# A nanobody against a DUF721 domain, change by change

Our target was a DUF721 domain-containing protein from Planctomycetota, and our binder was a nanobody of 116 residues.

Target sequence: MNRPSDPPKPRVQSIGSLVGQLISRRGYAQIAATDRFHEAIAAAVGKDLAAEVTVGKLNRGVLKVFAKDSVTIQELTFQKRSIIKQIGKQVPDAKISDIRFAVLTRS

Starting nanobody: QVQLVESGGGLVQPGGRLRLSCAASGFTDDSYYMQWYRQSPGTERELVAAISASGRFTDYGDSVKGRFTISRDNAKTTVYLEMNSLKPEDTATYYCSADHRGNEYWGRGTQVTVSS

The predicted pose of the binder on its target:
């Protein structure tokens, strides 16, 4: 449940620095949902490969998942069905139907 | 190589308590999703409780919410099911299950009987 008219956050920080930012219910709920998807991915593909991904937004049953490079995306794609199955077990309310993988492109 | 061994089942009176344990061995890391299922003769297997690898996220079947608690101790590679306020309808074989790296593992089950 979000508070009305929350002030703009000064800057989005990494997950590791979010302890001081748990004032916002929207930010807190988003962190919990992201962590839950990440744990499901780890259960599907293992801790090492899951450490290479960043969970993006869920839109109309399609979860965006980012990886560092195309080799990692190839590995994730081979395991897409297993990832979807595990998310369905761990996050049934998300109603995931598909995952789209992309390289996290930042300069 | 992977083994799941349930223990702690038994006969208990209505209103009683039991703690089930699922000892896991043979996993290469602790990134496994754990579940308890139960099945009575003539019924479908039913999800009882589930816990994420970190232990941060748990889910319960509607019939056991508020009475059962799932937890895990990753240092001991063991998952627990605390069962309180037991009812005759909780009588079943309880199975531990794990999902790890695309594979599904099952224990042999432990019997819980709730009877006067």
């Amino acid at each position: 449940m979000n508070r009305p008219s929350d002030p703009p956050k000064p800057r989005v920080q990494s997950i590791g620095s979010l302890v001081g930012q748990l004032i916002s219910r929207r930010g807190y709920a988003q962190i919990a949902a992201t962590d839950r998807f990440h744990e499901a991915i780890a259960a599907a593909v293992g801790k090492d490969l899951a450490a290479e991904v960043t969970v993006g937004k869920l839109n109309r049953g399609v979860l965006k998942v980012f990886a560092k490079d195309s080799v990692t995306i190839q590995e994730l794609t081979f395991q897409k069905r297993s990832i979807i199955k595990q998310i369905g077990k761990q996050v049934p309310d998300a109603k995931i139907s598909d995952i789209r993988f992309a390289v996290l492109t930042r300069s | 190589q992977v083994q799941l061994v349930e223990s702690g089942g038994g006969l208990v009176q209505p209103g009683g308590r039991l703690r089930l344990s699922c000892a896991a061995s043979g996993f290469t890391d602790d990134s496994y999703y754990m579940q308890w299922y139960r099945q009575s003769p003539g019924t479908e297997r039913e999800l009882v409780a589930a816990i994420s690898a970190s232990g941060r996220f748990t889910d319960y079947g509607d019939s056991v919410k508020g009475r059962f608690t799932i937890s895990r101790d990753n240092a001991k590679t063991t998952v627990y099911l605390e069962m309180n306020s037991l009812k005759p309808e909780d009588t079943a074989t309880y199975y531990c299950s794990a999902d790890h790296r695309g594979n599904e593992y099952w224990g042999r089950g432990t019997q819980v009987t709730v009877s006067s």

Numbering runs sequentially along each chain, without an antibody scheme. Every structure was modelled, and each effect I describe came from a computed assessment of the interface, not from an experiment.

The site was mostly helical. One stretch of the target presented Asp35, Arg36 and Glu39, then Ala42 to Ala44, Val45, a loop residue at Gly46, and Lys47. Another supplied Gln86, Lys89 and Gln90. At the start, the nanobody's CDR2 loop faced the first three of these residues, CDR3 met the alanines and Lys89, and CDR1 touched both stretches.

Each mutant was built on the best design so far, the current lead, and compared with it.

## Alanine at 30, leucine at 101, serine at 102

We begin with alanine in place of Asp30, leucine in place of Arg101 and serine in place of Gly102. Predicted affinity decreased sharply, and no reliable pose emerged. Asp30 in CDR1 had formed a salt bridge with the target's Lys47, while the two CDR3 residues had hydrogen-bonded, backbone to backbone, with its Ala43 and Ala44. Any of the three changes could have been responsible.

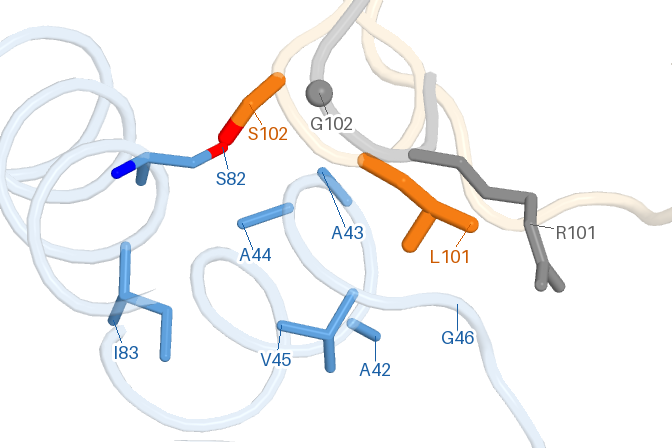
Leu101 and Ser102 are laid onto the earlier pose near the target's Ala43 and Ala44, with old side chains gray, new ones orange and target residues blue. The close-ups each come from a single predicted structure, whose polar contacts are dashed; a bond that most other predictions lack is treated as absent in the text.

## Glycine at 101

Glycine in place of Arg101, alone, was strongly disfavored by the calculation, which could not place the nanobody confidently. Glycine could in principle keep the backbone bond to the target's Ala43, so I suspect that its flexibility unsettled CDR3, or that the long side chain mattered.

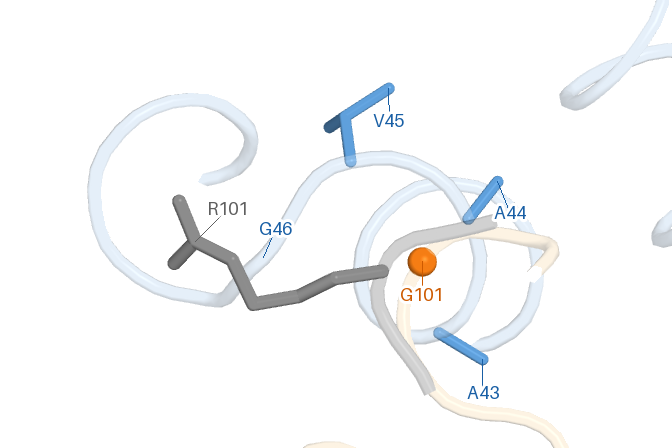
Glycine in place of Arg101 is overlaid on the earlier pose beside target residues Ala43 to Gly46.

## Alanine at 52

Alanine in place of Ser52 was predicted to stabilize the complex. This CDR2 residue gave up a hydrogen bond to the target's Glu39 and rested against it instead, while Asp29 and Ser31 in CDR1 gained contact with the target's Lys47. Perhaps the hydroxyl was dispensable, and removing it let the loops settle. This mutant became the current lead.

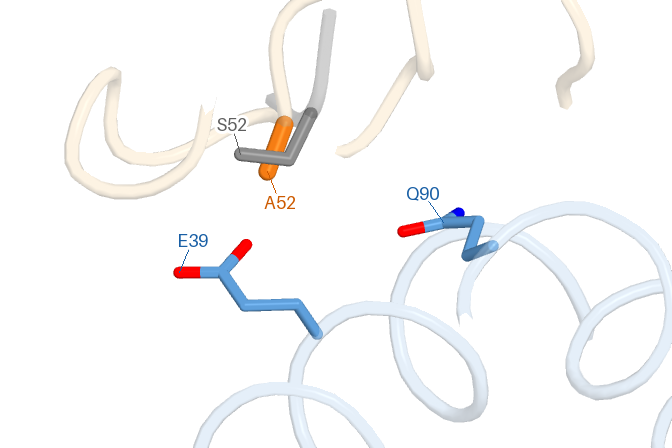
Alanine in place of Ser52 appears with the target's Glu39 and Gln90.

## Leucine at 52

With leucine in place of Ala52, predicted affinity decreased steeply and the pose became uncertain. Alanine already touched the target's Glu39, so a larger, branched side chain probably had no room. Ala52 stayed.

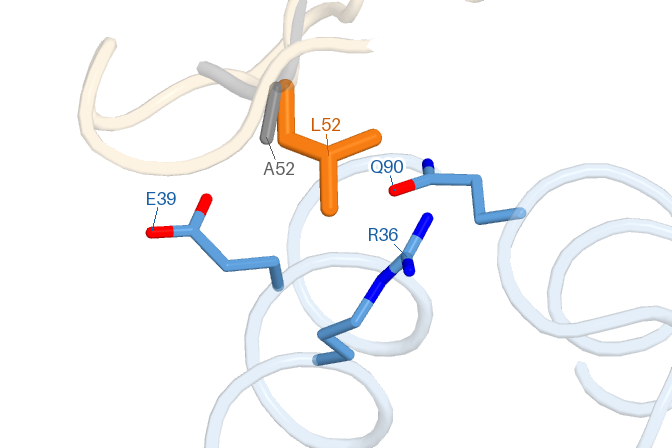
Leucine in place of Ala52 is superimposed on the earlier pose near the target's Arg36, Glu39 and Gln90.

## Tryptophan at 31

Tryptophan in place of Ser31 left predicted affinity essentially unchanged. The ring lay against the target's Glu39, Ala42 and Lys47, but serine's hydrogen bond to the Ala42 backbone disappeared. So did the contacts from the nanobody's Asp29 and Asp30 to Lys47, including the salt bridge. Gains and losses apparently cancelled, and the change was dropped.

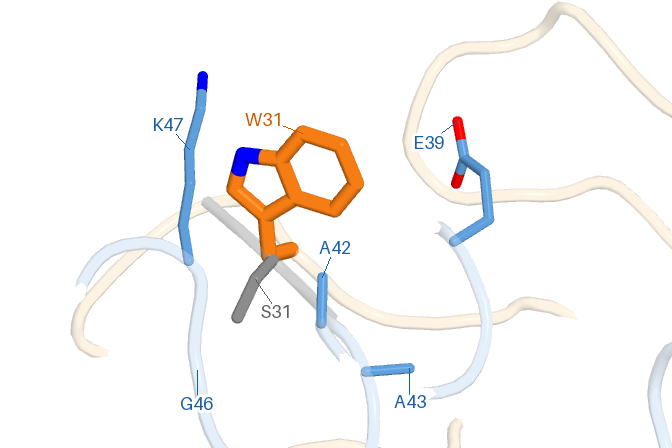
Tryptophan in place of Ser31 is shown with the target's Glu39, Ala42 and Lys47.

## Alanine at 31

Alanine in place of Ser31 increased predicted affinity. It too lost the hydrogen bond to the target's Ala42, but it still touched Ala42 and Lys47 without costing its neighbours their contacts. A methyl group plausibly suited this small nonpolar patch. The current lead now carried Ala31 and Ala52.

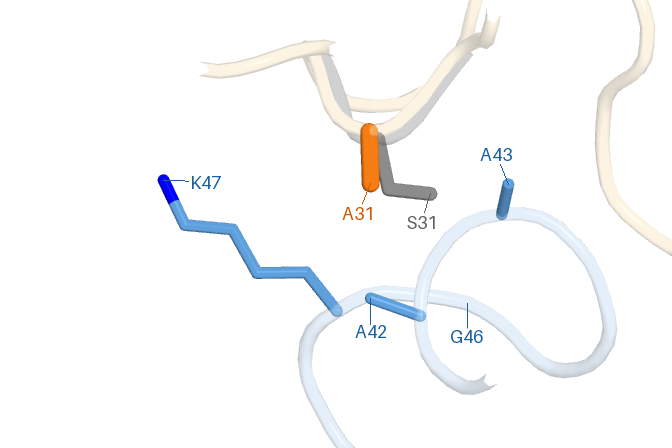
Alanine in place of Ser31 is drawn beside the target's Ala42 and Lys47.

## Phenylalanine at 33, histidine at 99, asparagine at 101

Next came phenylalanine in place of Tyr33, histidine in place of Asp99 and asparagine in place of Arg101. Together they were predicted to destabilize the complex greatly, leaving no trustworthy pose. Tyr33 had leaned on the target's Gln90, Asp99 had bonded to its Gln86 and Lys89, and Arg101 had run along Ala43, Val45 and Gly46. I cannot single out a cause.

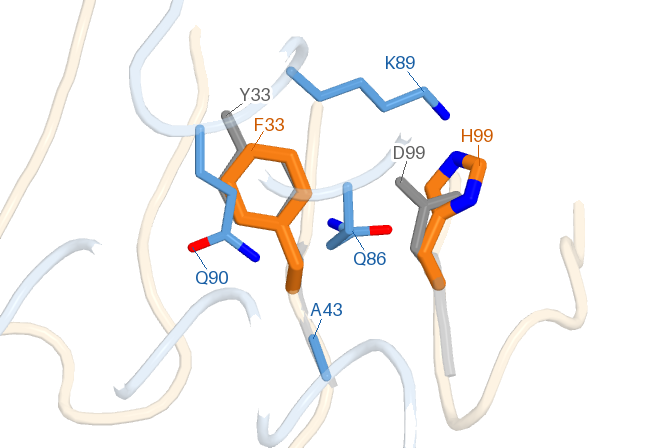
Phe33 and His99 are laid onto the earlier pose near the target's Gln86, Lys89 and Gln90.

## Glycine at 53, serine at 99, lysine at 101

Glycine in place of Ala53, serine in place of Asp99 and lysine in place of Arg101 were jointly favored by the calculation. Gly53 kept the backbone hydrogen bond to the target's Glu39. Ser99 traded a salt bridge with the target's Lys89 for a hydrogen bond and let go of Gln86. Lys101, still long and positive, kept the backbone bond to Ala43 and lay along Val45 and Gly46, though without arginine's hydrogen bond to Val45.

The contacts do not readily explain the gain, and no one change can take the credit. All three entered the current lead.

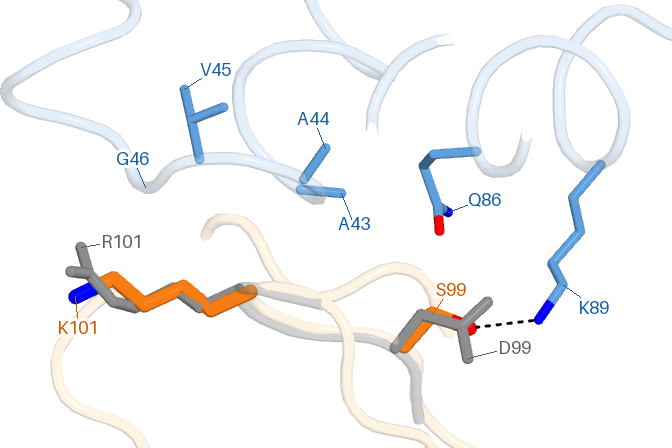
Lys101 and Ser99 are shown with the target's Ala43, Val45, Gly46, Gln86 and Lys89.

## Glycine at 33

Glycine in place of Tyr33 brought a large decrease in predicted affinity, with no dependable pose. The CDR1 tyrosine had rested on the target's Lys89 and Gln90. An aromatic ring can cover the carbon stems of such polar side chains, and removing it probably left a gap.

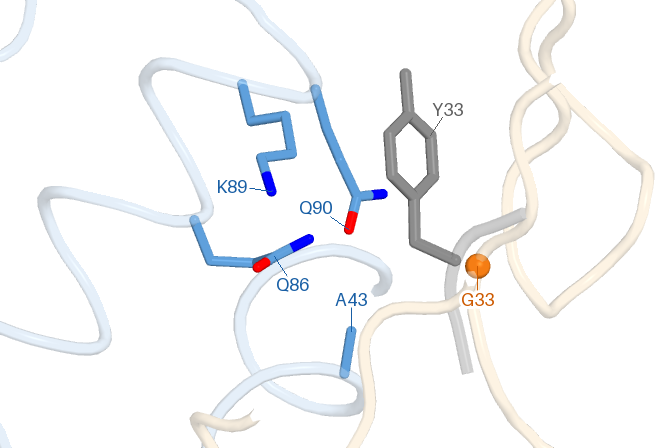
Glycine in place of Tyr33 is overlaid on the earlier pose by the target's Lys89 and Gln90.

## Phenylalanine at 33, arginine at 52, tyrosine at 57

A mutant with phenylalanine in place of Tyr33, arginine in place of Ala52 and tyrosine in place of Phe57 was heavily disfavored by the calculation and could not be positioned with confidence. Arginine might seem a natural partner for the target's Glu39, but leucine had already suggested that space there was tight. The two aromatic swaps, each differing by a hydroxyl, may also have contributed.

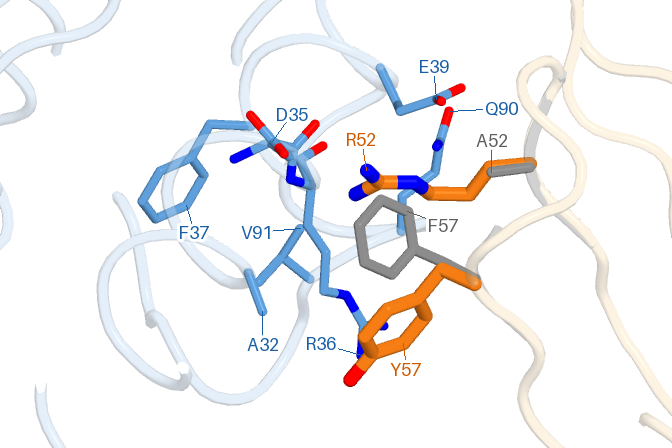
Tyr57 and Arg52 are superimposed on the earlier pose near the target's Asp35, Arg36 and Glu39.

## Threonine at 29, proline at 57, aspartate at 102

Threonine in place of Asp29, proline in place of Phe57 and aspartate in place of Gly102 were predicted to destabilize the complex severely, and the pose was unresolved. Asp29 had hydrogen-bonded to the backbone of the target's Lys47, and Phe57 had covered Asp35, Arg36 and Glu39. Gly102 had only grazed the target's Ala44 and Ser82. Losing the ring is a plausible cause, though it was not isolated here.

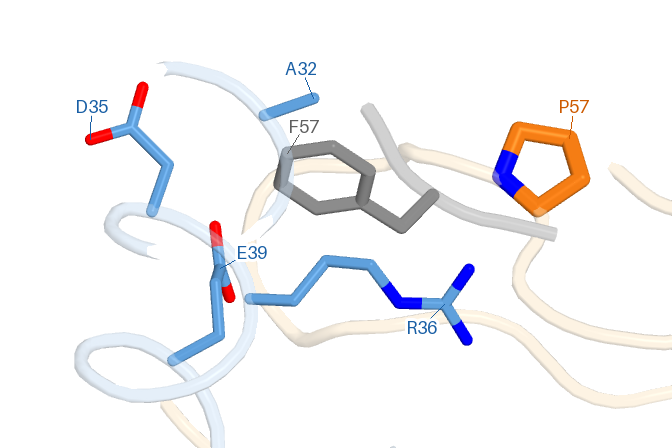
Proline in place of Phe57 is laid onto the earlier pose beside the target's Asp35, Arg36 and Glu39.

## Glutamate at 29, lysine at 54, leucine at 100

With glutamate in place of Asp29, lysine in place of Ser54 and leucine in place of His100, predicted affinity decreased greatly and no convincing pose remained. Ser54 had gripped the target's Glu39 through both backbone and side chain, a short-range arrangement that lysine might not reproduce despite its opposite charge. Glutamate lengthened the side chain facing the target's Lys47, and His100 had scarcely reached its Ala43. Their separate effects remained unknown.

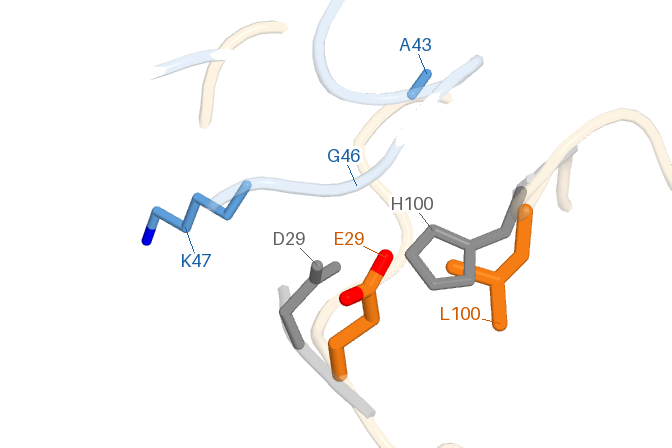
Glu29 and Leu100 are overlaid on the earlier pose with the target's Ala43, Gly46 and Lys47.

## Tyrosine at 53

Tyrosine in place of Gly53 decreased predicted affinity. It preserved the backbone hydrogen bond to the target's Glu39 and added contact with Glu39 and Lys47, so the contacts alone do not explain the loss. The ring may have crowded these charged groups. Gly53 stayed.

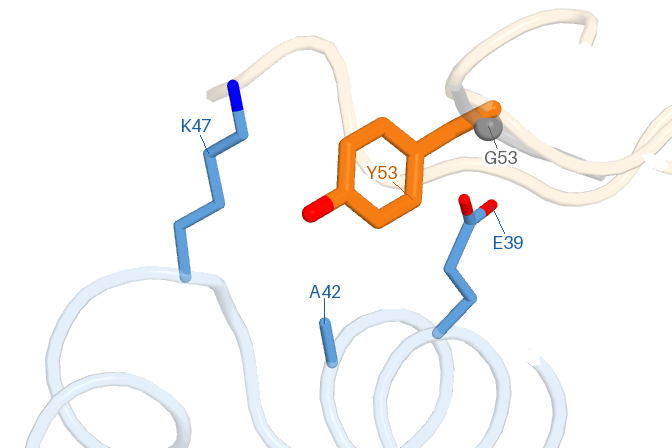
Tyrosine in place of Gly53 is shown near the target's Glu39, Ala42 and Lys47, with the old binder laid onto the new pose.

## Glutamate at 57

Glutamate in place of Phe57 was strongly disfavored by the calculation, with no credible pose. The ring had spanned the target's Asp35, Arg36 and Glu39. Although glutamate might pair with the arginine, it offered less surface and would put negative charge near two acids, which probably outweighed any attraction.

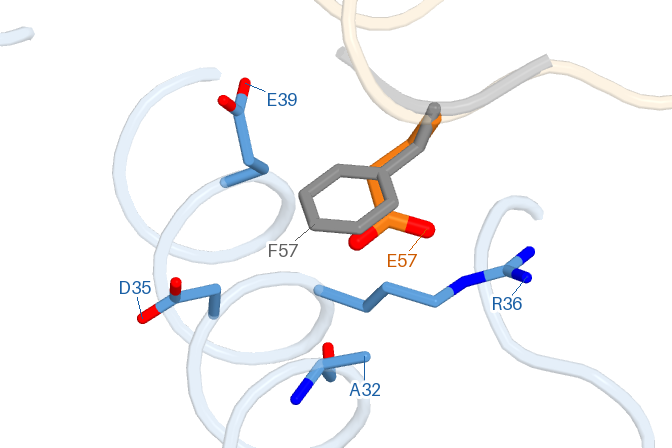
Glutamate in place of Phe57 is superimposed on the earlier pose by the target's Asp35, Arg36 and Glu39.

## Valine at 31, proline at 57, arginine at 99

Valine in place of Ala31, proline in place of Phe57 and arginine in place of Ser99 were predicted to destabilize the complex greatly, leaving its arrangement in doubt. Valine added bulk by the target's Ala42, proline again removed the CDR2 ring, and arginine brought positive charge toward the target's Lys89. The latter two seem likelier causes, since position 31 had tolerated even tryptophan.

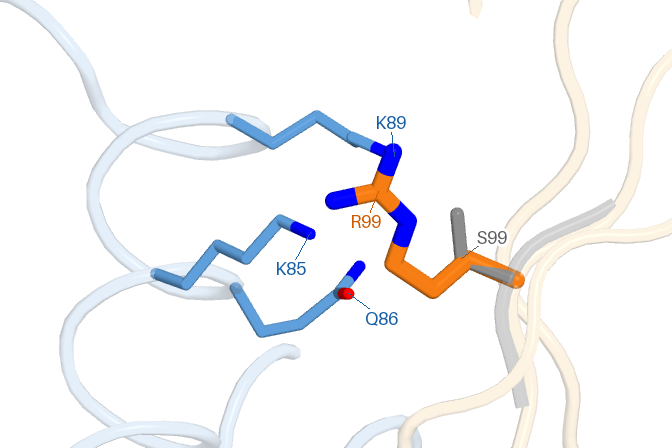
Arginine in place of Ser99 is laid onto the earlier pose near the target's Lys85, Gln86 and Lys89.

## Tryptophan at 33

Tryptophan in place of Tyr33 caused a large decrease in predicted affinity. The bigger ring kept the target's Gln90, touched Ala43 and Glu39, and hydrogen-bonded to the Glu39 backbone, but it lost Lys89. Taken with the glycine mutant, this suggested that tyrosine's particular fit mattered more than sheer size.

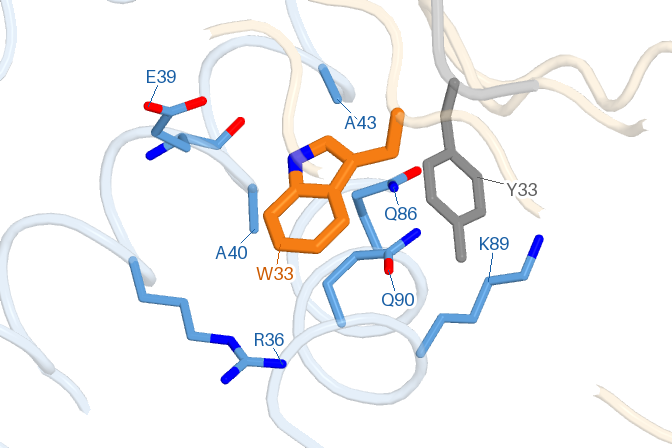
Tryptophan in place of Tyr33 appears among the target's Glu39, Ala43, Lys89 and Gln90.

## Serine at 29, glutamine at 30, tryptophan at 99

Serine in place of Asp29, glutamine in place of Asp30 and tryptophan in place of Ser99 were together sharply disfavored by the calculation, and no pose could be trusted. Both negative charges facing the target's Lys47 were gone, and a large ring replaced the hydroxyl that had bonded to its Lys89. Either loss could have mattered.

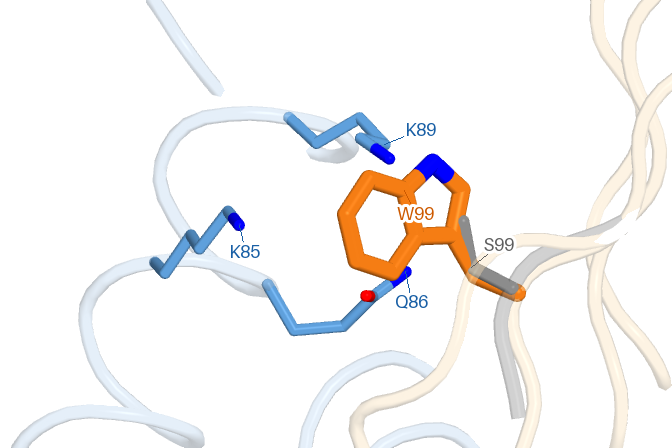
Tryptophan in place of Ser99 is overlaid on the earlier pose beside the target's Lys85, Gln86 and Lys89.

## What the predictions favored

The best design carried Ala31, Ala52, Gly53, Ser99 and Lys101. Its modelled interface was confident, and its predicted affinity had increased greatly over the start.

Final nanobody: QVQLVESGGGLVQPGGRLRLSCAASGFTDDAYYMQWYRQSPGTERELVAAIAGSGRFTDYGDSVKGRFTISRDNAKTTVYLEMNSLKPEDTATYYCSASHKGNEYWGRGTQVTVSS

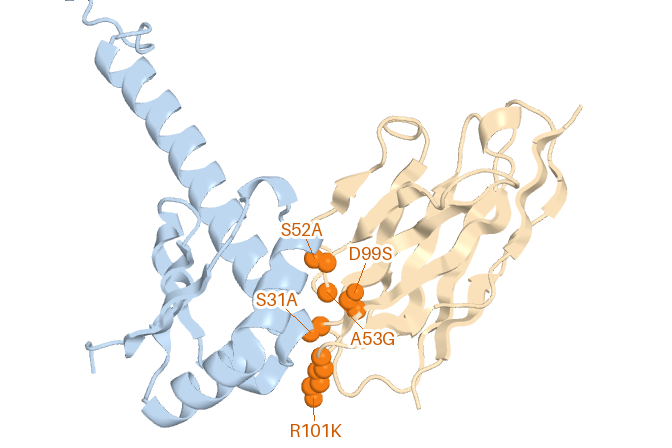
The whole final complex is shown with the target pale blue, the binder pale orange and the side chains that differ from the start as orange spheres.

So what did this target want? Around its Glu39, the predictions favored small nanobody residues: Ala52, Gly53 and the hydrogen-bonding Ser54. They favored two rings, Phe57 across the target's Asp35, Arg36 and Glu39, and Tyr33 against its Lys89 and Gln90. Ala31 suited the target's Ala42, while a long, positive residue at 101 accompanied the backbone pairing with Ala43.

Polar partners completed the modelled interface. The nanobody's Asp29 and Asp30 met Lys47, its Arg56 met Asp35, its Asp59 met Arg36, and its Ser99 and Glu104 met Lys89, although none of these was tested alone.

The predictions argued against bulk at 52 or 53, glycine or tryptophan at 33, an acid at 57 and glycine at 101. They favored a close fit of small side chains around the two rings, even at the price of a hydrogen bond.